Student: One tryptophan at this site catches my eye, on a helix beside loops rich in acidic residues. The target is a bacterial PIN domain-containing protein, and its sequence, possibly one domain of a longer chain, is: MIFYYLDASAWVKRYYQEDGTSWIQSLFTHKQVLACSSLGMIEVMATLSRKRKALEISLSQSKLKAQELEDDWKHFIQVQMTDAIVHIAKELTMKLSLRGSDAVHLSSALLLQRRFAKKSEQLVMVTSDHELKEAAKSSRLDVIDPTEQIDINMS
The binder is a nanobody, and it starts as: QVQLVESGGGSVQAGGSLRLSCAASGKTFLIKVMGWFRQAPGKEREGVAALDVSSGKTYYADSVKGRFTVSLDNAKNTVYLQMNSLKPEDTALYYCAASHLEPSKSSGRVPFPYWGQGTQVTVSA

A model of the two together, with the target as the first chain:
Amino acid sequence: MIFYYLDASAWVKRYYQEDGTSWIQSLFTHKQVLACSSLGMIEVMATLSRKRKALEISLSQSKLKAQELEDDWKHFIQVQMTDAIVHIAKELTMKLSLRGSDAVHLSSALLLQRRFAKKSEQLVMVTSDHELKEAAKSSRLDVIDPTEQIDINMS
Amino acid sequence: QVQLVESGGGSVQAGGSLRLSCAASGKTFLIKVMGWFRQAPGKEREGVAALDVSSGKTYYADSVKGRFTVSLDNAKNTVYLQMNSLKPEDTALYYCAASHLEPSKSSGRVPFPYWGQGTQVTVSA
Repeated sequence: MIFYYLDASAWVKRYYQEDGTSWIQSLFTHKQVLACSSLGMIEVMATLSRKRKALEISLSQSKLKAQELEDDWKHFIQVQMTDAIVHIAKELTMKLSLRGSDAVHLSSALLLQRRFAKKSEQLVMVTSDHELKEAAKSSRLDVIDPTEQIDINMS
Repeated sequence: QVQLVESGGGSVQAGGSLRLSCAASGKTFLIKVMGWFRQAPGKEREGVAALDVSSGKTYYADSVKGRFTVSLDNAKNTVYLQMNSLKPEDTALYYCAASHLEPSKSSGRVPFPYWGQGTQVTVSA
């Protein structure tokens, strides 16, 4: 079984059409096991708000997508911002020169890999953020960037 | 983690045949689709063939249909590409690739996150 940890850069593609959206949406249509930090919920909401203010989506679409985000979140493995997460994130920011949000996502993914991944299970970090992608690779996580996928149509 | 190692590349005259092999190791139970890609100098990497491990469904690029055959040996976790009636335009670096996702039911698309290092195929006139 595969666990997909989505950071905000990847997760937002579910609600806003851009490069990588079809790959992200396939995770939802195939009912894959998805995870994110509770910080990610706030980040995706903030991104939808900014796109509304920039007139890239309407107010009504923003509200619809915010509701879809809330509904989707109910089915995620939700990683809370505990003292343990903050401790790991602090170490990662010093070691890898990460922004705070990236360090929270990386620490959350690493915690899930340690706690729940067994030999028959694998965590995959999903992000299009360059700094987080590189930090996850150096931390020995499997990483997918939905914008870099080369695909085949097998229909 | 999945590791892919290609072999079987080489030089052959037009009209000849080669069989490429790609051995998968590591967490091979994750693999749902195996595929072959190629990249000629100065060109973008393109899909050549793919096989859905569970259904046996295959894909072939139009340029290779009828000449190339993809197959799987589950016991050895090895995918093969039998290339017959080779043409100079088949000259490329051939990559094995794998996906842990089944083809999308709505679009049929399969992204490939796992890659081998490539094996060279050269077809002389």
What should I know about that tryptophan before the mutations begin?

Tutor: It is Trp23, a broad aromatic surface that nonpolar groups can pack against. Nearby are the strand residues Ile2, Tyr4, Gln122 and Val124, and a loop stretch from Asp142 to Met154 that mixes acids (Asp142, Asp145, Glu148, Asp151) with Ile144, Ile150 and Ile152. A binder here meets both grease and charge. Everything we say about binding, structures and outcomes alike, comes from computed models, not measurements. Residues are counted straight along each chain, not by an antibody scheme.

Student: The first mutant combines Leu51 to Lys and Ser54 to Lys in CDR2 with His100 to Phe in CDR3. What do the old residues touch, and does the mutant bring about stronger binding than the start?

Tutor: The start has no reliable modelled pose, so its contacts are unknown. Yes, stronger binding is predicted, and this mutant becomes the working design. Phe100 packs against the target's Ile2, Lys51 only grazes Met154, and Lys54 holds no steady contact. Perhaps a nonpolar ring suits Ile2 better than histidine does, but three mutations arrive together, so none earns sole credit.

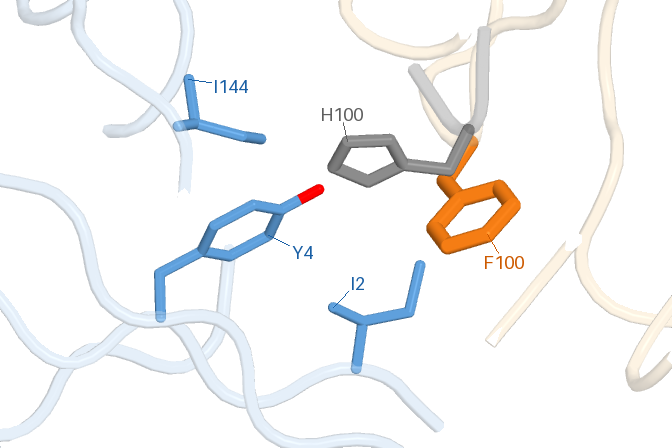
His100 to Phe, with the old side chain gray, the new one orange and the target's Ile2, Tyr4 and Ile144 blue. Dashes in these pictures mark polar contacts in a single prediction; the text follows the consensus of the predictions, so the two can differ.

Student: Next come Thr58 to Glu in CDR2, and Phe100 to Val and Val110 to Phe in CDR3. Thr58 brushes Met154, Phe100 packs on Ile2, and Val110 pairs backbone to backbone with Ile152 while packing on Met154. Which direction does binding move?

Tutor: Far downward, by prediction, so the working design stays. The model no longer settles on a trustworthy pose, which leaves no new contacts to read. Valine offers Ile2 less surface than phenylalanine, a possible factor, though the other two mutations may share the blame.

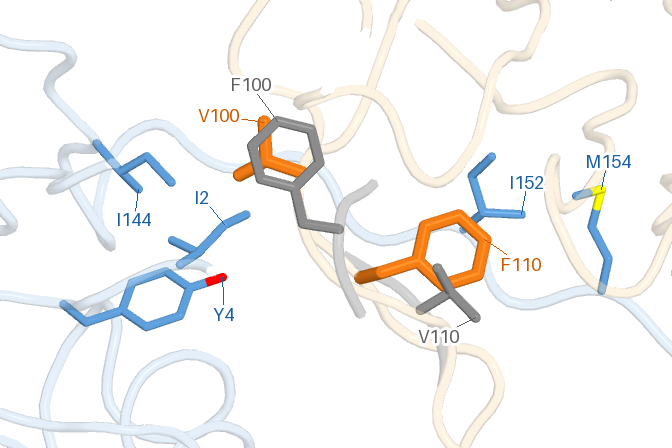
Val110 to Phe and Phe100 to Val, near the target's Ile2, Tyr4, Ile144, Ile152 and Met154.

Student: Now Val33 to Ser in CDR1, with Ser107 to Ile and Tyr114 to Pro in CDR3. Val33 lightly meets Met154, the backbone of Ser107 hydrogen-bonds to Asn153, and Tyr114 lightly touches Val124, Asp142 and Ile144. Does this improve binding to the target?

Tutor: No, it is predicted to make binding much worse, and the working design is kept. Again there is no dependable pose. Proline lacks tyrosine's aromatic ring, which may cost contact around Ile144, but the mutant cannot separate that from the other changes.

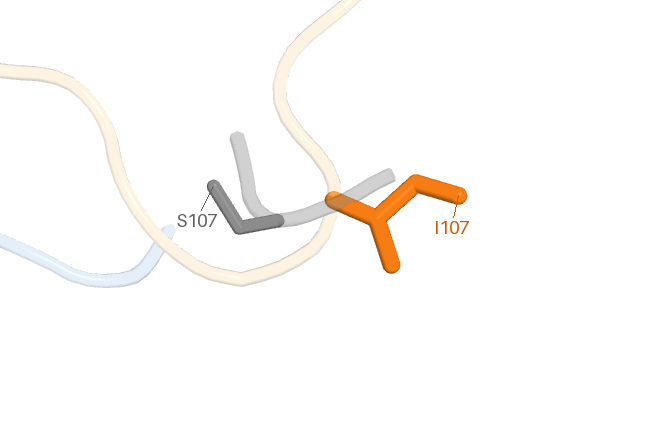
Ser107 to Ile, with no target residue close enough to be drawn.

Student: The next mutant has Ala50 to Met in CDR2, plus Phe100 to Leu and Ser107 to Trp in CDR3. Ala50 packs on Met154, Phe100 on Ile2, and Ser107 has its backbone bond to Asn153. True or false: it binds the target less tightly than the working design does?

Tutor: True; it is expected to bind far less tightly, so nothing carries forward. No pose can be trusted. Leucine is nonpolar but has no ring, so greasiness alone may not be enough at position 100. The companions cloud that inference.

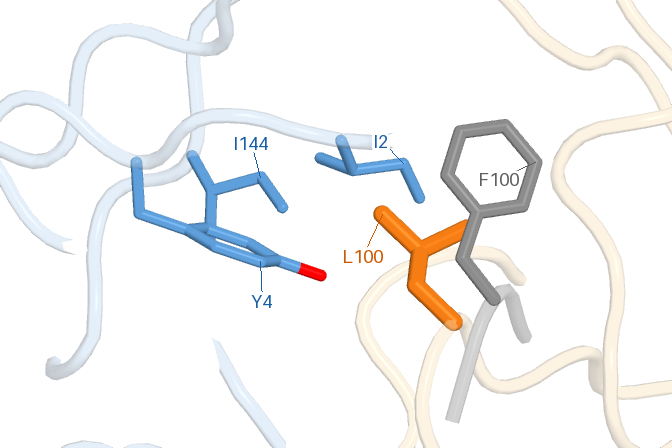
Phe100 to Leu, near the target's Ile2, Tyr4 and Ile144.

Student: Then three CDR3 mutations: Glu102 to Pro, Pro103 to Ala and Arg109 to Tyr. The backbone of Glu102 hydrogen-bonds to His30, Pro103 packs on Met154, and Arg109 forms a salt bridge with Asp151 and packs on Asn153. Does binding get stronger?

Tutor: No, the predicted binding weakens greatly, and the working design stands. The new contacts can't be read. Tyrosine has no positive charge to offer Asp151, so losing the salt bridge may contribute, alongside whatever the two neighbors do.

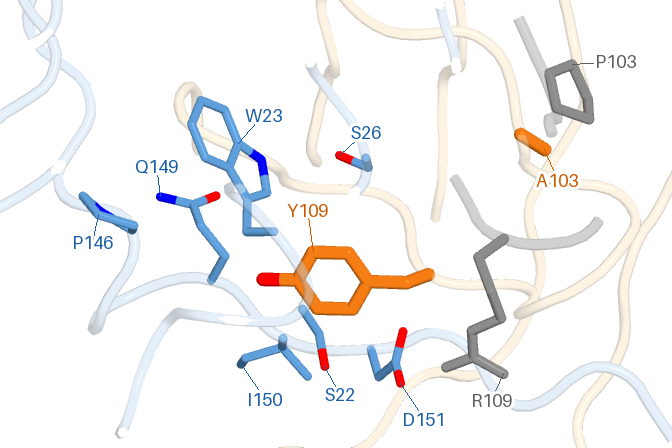
Arg109 to Tyr and Pro103 to Ala, near the target's Ser22, Trp23, Ser26, Pro146, Gln149, Ile150 and Asp151.

Student: What about Lys27 to Leu in CDR1, Asp52 to Arg in CDR2 and Ser104 to Ala in CDR3? The side chain of Lys27 hydrogen-bonds to the backbone of Glu121 and packs on Gln122. Asp52 grazes Met154, and Ser104 grazes His30. Which way does binding go?

Tutor: Downward in the prediction, plainly but not as steeply as before. The working design is unchanged, and the mutant yields no confident placement. Leucine's side chain cannot make the hydrogen bond that lysine made, which is one possible cost among three mutations.

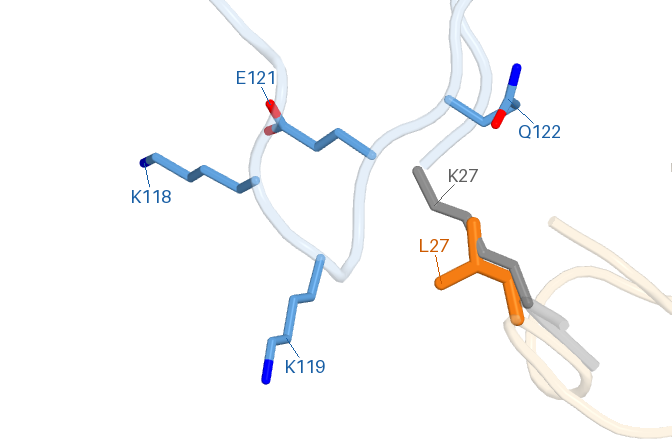
Lys27 to Leu, near the target's Lys118, Lys119, Glu121 and Gln122.

Student: Back to CDR3: Arg109 to Leu, Phe112 to Ser and Pro113 to Tyr. Arg109 still has its salt bridge with Asp151 and packs on Asn153. Phe112 pairs backbone to backbone with Ile150 and packs on Ile152, while Pro113 packs on Ile144. Is this an improvement?

Tutor: No, the models rank it far worse, and the working design remains. With no settled pose, the cause stays uncertain. Serine is small and polar, so it probably replaces phenylalanine poorly against Ile152, but the other two mutations matter too.

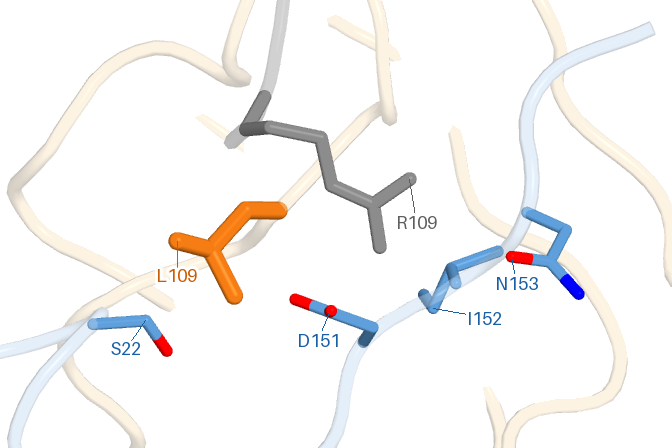
Arg109 to Leu, near the target's Ser22, Asp151, Ile152 and Asn153.

Student: The next mutant has Leu30 to Ile in CDR1, Lys51 to Leu in CDR2 and Arg109 to Ser in CDR3. Leu30 packs on Ile2 and Gln122, Lys51 grazes Met154, and Arg109 keeps its contacts with Asp151 and Asn153. True or false: it binds less tightly?

Tutor: False; predicted binding is roughly equal, and the working design is retained. The pose shifts. Ile30 and Leu51 hold no steady contact, while Ser109 hydrogen-bonds to Gln149 and packs on it. Phe100 gains Val124 and Asp142, and Val110 gains Ile152. In exchange, Phe29 loses Ser120, Phe37 loses Ile152 and Ala50 loses Met154. Gains and losses may simply offset each other.

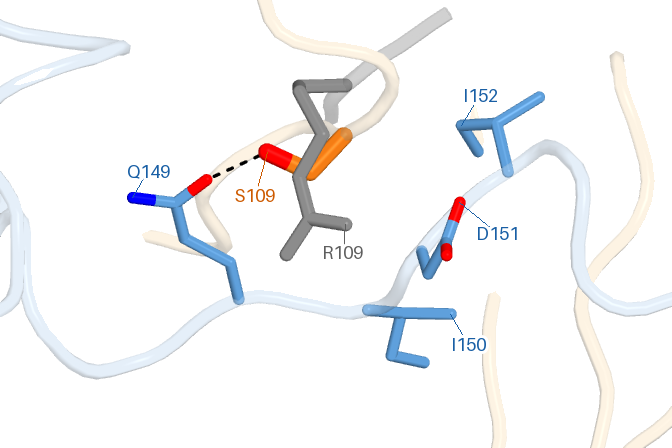
Arg109 to Ser, with the old binder laid onto the new pose, near the target's Gln149, Ile150, Asp151 and Ile152.

Student: From the same working design, take Ser107 to Asn, Arg109 to Lys and Phe112 to Arg, all in CDR3. The old residues give the backbone bond to Asn153, the salt bridge to Asp151, and the pairing with Ile150 plus packing on Ile152. Does stronger binding result?

Tutor: No, much weaker binding is predicted, and the mutant is set aside without a usable pose. Arginine at 112 puts a charge where phenylalanine packed on nonpolar Ile152, a likely mismatch, though not an isolated one.

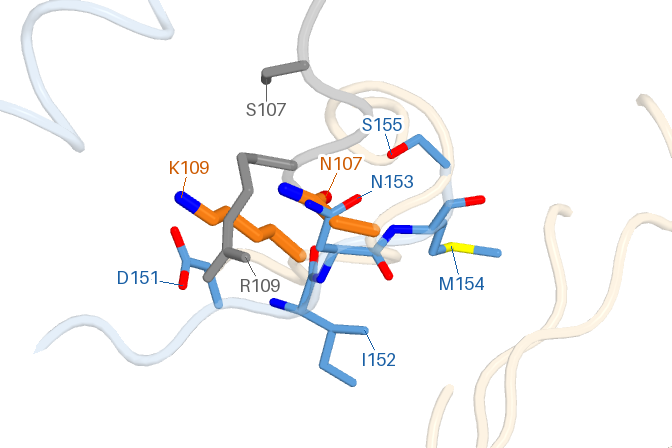
Arg109 to Lys and Ser107 to Asn, with the variant laid onto the earlier design's pose, near the target's Asp151, Ile152, Asn153, Met154 and Ser155.

Student: Now Asp52 to Val in CDR2, with Gly108 to Ser and Tyr114 to Asp in CDR3. Asp52 grazes Met154, Gly108 pairs backbone to backbone with Met154, and Tyr114 lightly touches Val124, Asp142 and Ile144. Which direction?

Tutor: Sharply downward, the models suggest, so the working design holds. No new contacts can be assigned. Aspartate at 114 would bring a negative charge toward the target's own Asp142, and like charges repel. That may be part of the cost.

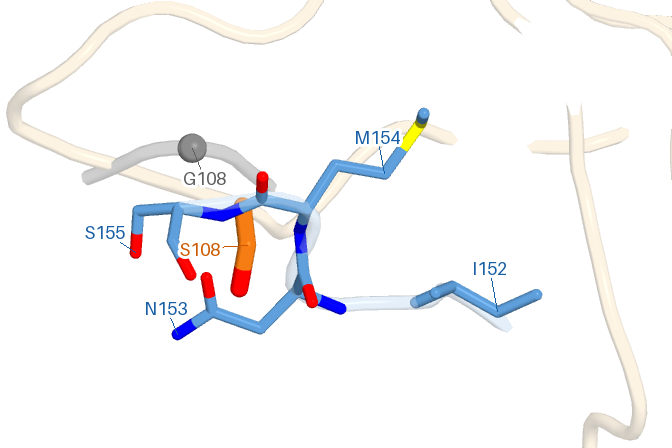
Gly108 to Ser, with the variant laid onto the earlier design's pose, near the target's Ile152, Asn153, Met154 and Ser155.

Student: A two-mutation mutant follows: Asp52 to Trp in CDR2 and Val110 to Phe in CDR3. Asp52 only brushes Met154, while Val110 pairs with the backbone of Ile152 and packs on Met154. Does it improve binding?

Tutor: No, binding is predicted to be worse, and the working design stays. The pose is again uncertain. Phenylalanine is bulkier than valine and may crowd this spot, but tryptophan at 52 adds bulk as well.

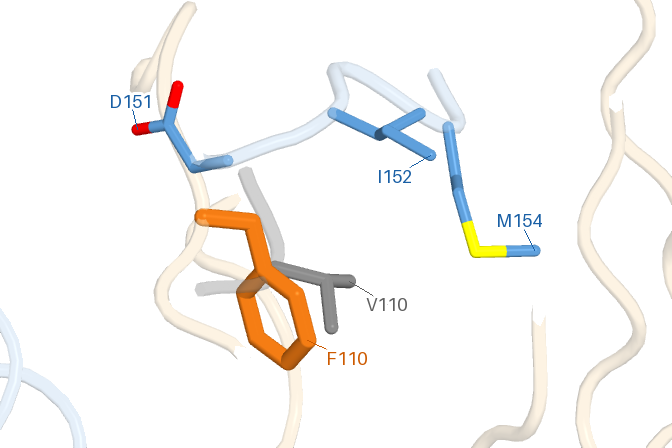
Val110 to Phe, with the variant laid onto the earlier design's pose, near the target's Asp151, Ile152 and Met154.

Student: Next, Tyr59 to Val in CDR2 and Ser104 to Asp in CDR3. Tyr59 packs on Ile152 and Met154, and Ser104 grazes His30. True or false: this mutant binds less tightly?

Tutor: False; tighter binding is predicted, and it becomes the working design. Val59 keeps only Met154, Asp104 lightly touches Ser26, Thr29 and His30, and Ala50 gains Ile152. Aspartate's negative charge may suit His30, which can carry a positive one, but the two mutations are not separated.

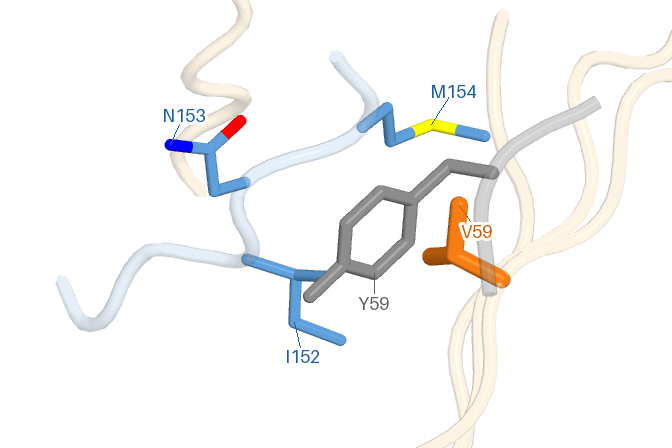
Tyr59 to Val, near the target's Ile152, Asn153 and Met154.

Student: On that new background, try Gly108 to Asn and Pro111 to Asn in CDR3. Gly108 pairs with the backbone of Met154, and Pro111 packs on Trp23 and Gln149. Is the binding stronger?

Tutor: No, it is predicted to be far weaker, so Val59, Gly108 and Pro111 all remain. There is no reliable pose, and the contacts do not explain the fall.

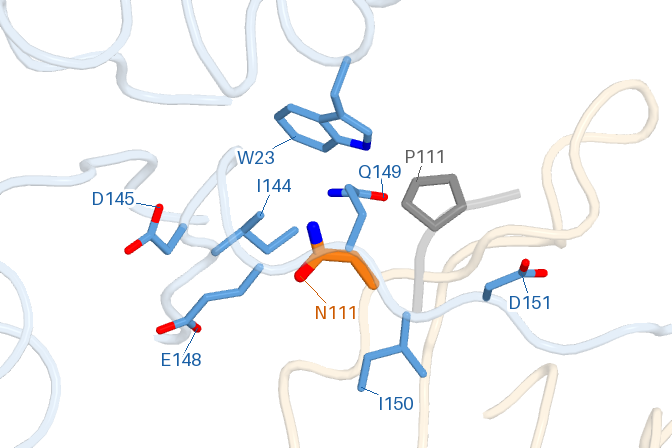
Pro111 to Asn, near the target's Trp23, Ile144, Asp145, Glu148, Gln149, Ile150 and Asp151.

Student: Suppose the same asparagine pair, Gly108 to Asn and Pro111 to Asn, is joined by Arg109 to Ser. Besides the contacts of Gly108 and Pro111, that replaces Arg109's packing and salt bridge with Asp151. Where does binding move?

Tutor: Far downward again, by prediction, and the working design is untouched. Adding serine does not rescue the pair. With no settled pose, the reason stays open.

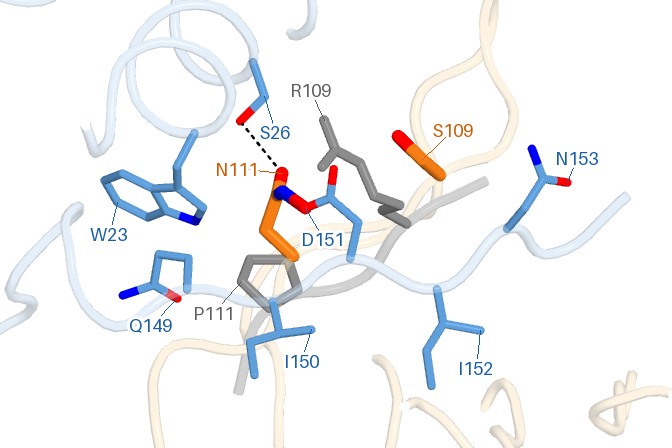
Pro111 to Asn and Arg109 to Ser, near the target's Trp23, Ser26, Gln149, Ile150, Asp151, Ile152 and Asn153.

Student: And if the pair is joined by Val59 to Tyr instead? Val59 packs on Met154, and Gly108 and Pro111 have the contacts we just covered. Does that improve binding?

Tutor: Yes, the prediction improves, and this is the new working design. In a shifted pose, Tyr59 packs on Ile152. Asn108 pairs backbone to backbone with Ile152 and packs on Asn153. Asn111 packs on Ile144 and Gln149, its side chain hydrogen-bonds to the backbones of Asp145 and Glu148, and its own backbone bonds to Gln149. Phe100 gains Gln122, Val124 and Asp142. Gln1 loses its backbone bond to Gln122, Lys27 its bond to Glu121, and Phe29 its packing on Ser120. The same pair failed in the models with Val59, so here tyrosine makes the difference, probably because its larger aromatic side chain gives Ile152 more to pack on.

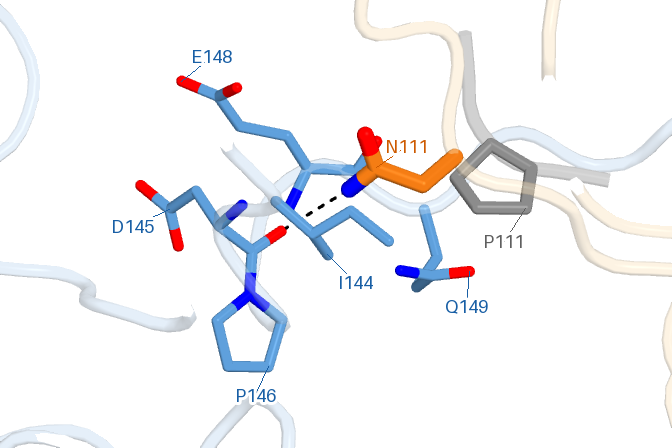
Pro111 to Asn, with the old binder laid onto the new pose, near the target's Ile144, Asp145, Pro146, Glu148 and Gln149.

Student: Now Ile31 to Leu in CDR1, Lys51 to Leu in CDR2 and Arg109 to Ser in CDR3. Ile31 and Lys51 have no steady contact, while Arg109's side chain hydrogen-bonds to the backbone of Gln149 and packs on Gln149 and Ile150. True or false: the mutant binds less tightly?

Tutor: False; it is predicted to bind more tightly, and it becomes the working design. Leu31 and Leu51 still touch nothing steadily, and Ser109 only skims Gln149, Ile150, Asp151 and Ile152. Val33 gains Ile152 and Pro113 gains Ile144, while Val110 and Phe112 lose Ile152. These contacts do not clearly explain the gain.

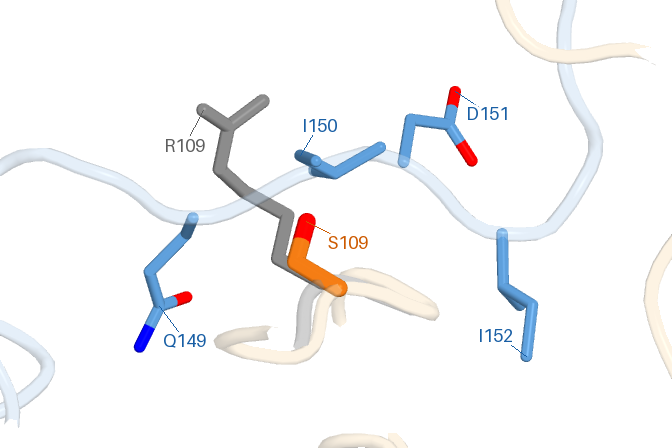
Arg109 to Ser, near the target's Gln149, Ile150, Asp151 and Ile152.

Student: Then Tyr59 to His in CDR2 and Phe100 to Tyr in CDR3. Tyr59 packs on Ile152, and Phe100 on Gln122, Val124, Asp142 and Ile144. Does this strengthen binding?

Tutor: No, binding is predicted to weaken greatly, and the working design stays. This time the new contacts are visible. His59 packs on Ile152 and Asn153 and hydrogen-bonds to Asn153, while Tyr100 packs on Ile2 and Gln122. Val110 gains Ile152, but Val33 and Ala50 lose it. Tyrosine's polar hydroxyl may suit the nonpolar part of this pocket poorly, though histidine could be responsible too.

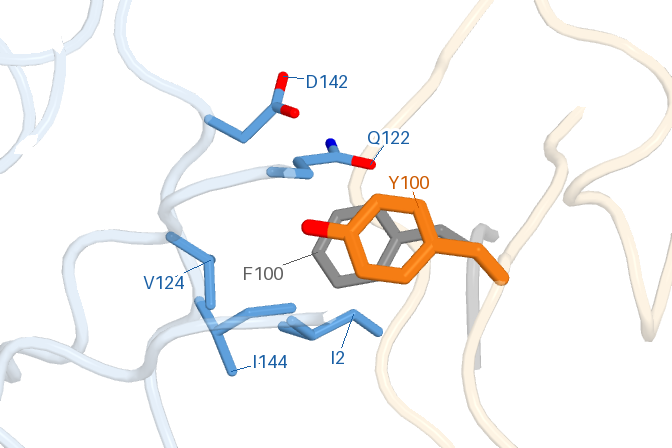
Phe100 to Tyr, near the target's Ile2, Gln122, Val124, Asp142 and Ile144.

Student: Consider Phe29 to Leu in CDR1, Tyr59 to Phe in CDR2 and Asn111 to Met in CDR3. Phe29 grazes Lys119 and Ser120, Tyr59 packs on Ile152, and Asn111 packs on Ile144. Which direction does binding move?

Tutor: Nowhere much; the prediction is about level, and the working design is kept. Leu29 has no steady contact, and Phe59 packs on Ile152 and Asn153. Met111 reaches Trp23, Ile144, Asp145, Pro146 and Gln149. Phe112 gains Ile152 while Val33 loses it. Met111's wider contact brings no predicted gain to the mutant as a whole.

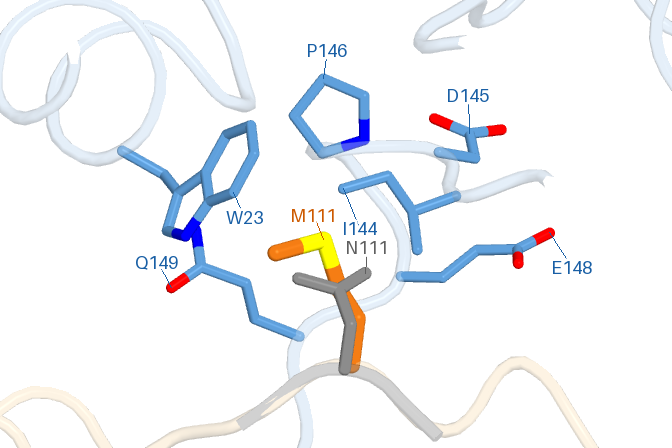
Asn111 to Met, near the target's Trp23, Ile144, Asp145, Pro146, Glu148 and Gln149.

Student: So which design is the overall best?

Tutor: The mutant that brought in Leu31, Leu51 and Ser109. Compared with the start, it carries Leu31, Lys54, Phe100, Asp104, Asn108, Ser109 and Asn111; positions 51 and 59 have returned to their original leucine and tyrosine. It is predicted to bind far better than the start, with only moderate confidence in the interface. Its sequence is: QVQLVESGGGSVQAGGSLRLSCAASGKTFLLKVMGWFRQAPGKEREGVAALDVKSGKTYYADSVKGRFTVSLDNAKNTVYLQMNSLKPEDTALYYCAASFLEPDKSSNSVNFPYWGQGTQVTVSA

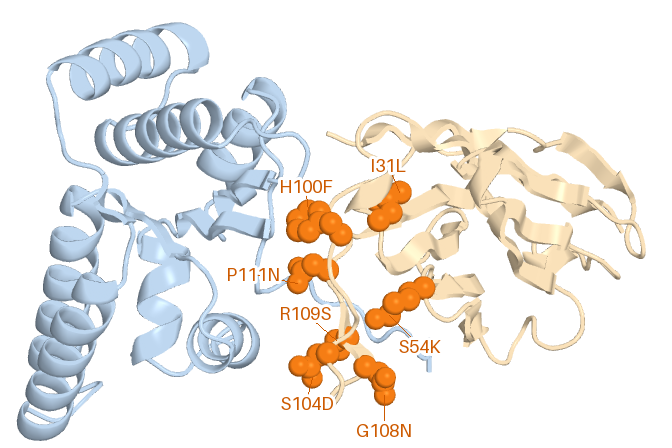
The whole final complex, with the target pale blue, the binder pale orange and the side chains that differ from the start as orange spheres.

Student: What does this target want from a binder?

Tutor: The predictions favor a mostly nonpolar CDR3 with a few well-placed polar groups. Position 100 seems to want phenylalanine, packed among Gln122, Val124, Asp142 and Ile144; valine, leucine and tyrosine all appear in much weaker mutants, though never alone. Position 59 favors an aromatic ring on Ile152. Tyrosine rescues the asparagine pair and phenylalanine appears in a level mutant, while valine helped only in an earlier setting and histidine came with a large loss.

Val110 and Phe112 line up with Ile150, and Pro113 with Ile144. Larger phenylalanine at 110, and serine or arginine at 112, are best avoided, with the caution that other mutations came along each time. Leu101, never varied, covers Trp23 and Ile144. Tyr114 hydrogen-bonds to Asp142, and neither proline nor aspartate looks like a good substitute.

Asparagine at 108 and 111 is favored only together with Tyr59. At 109, the salt bridge to Asp151 seems dispensable, since serine sits in the best design, yet tyrosine, leucine and lysine all came with large losses. Ser107 and Asp52 are safest left alone, as every mutant that changed them ranked lower. Above all, judge a mutation in its setting: the same asparagine pair went from poor to favorable when one neighbor changed.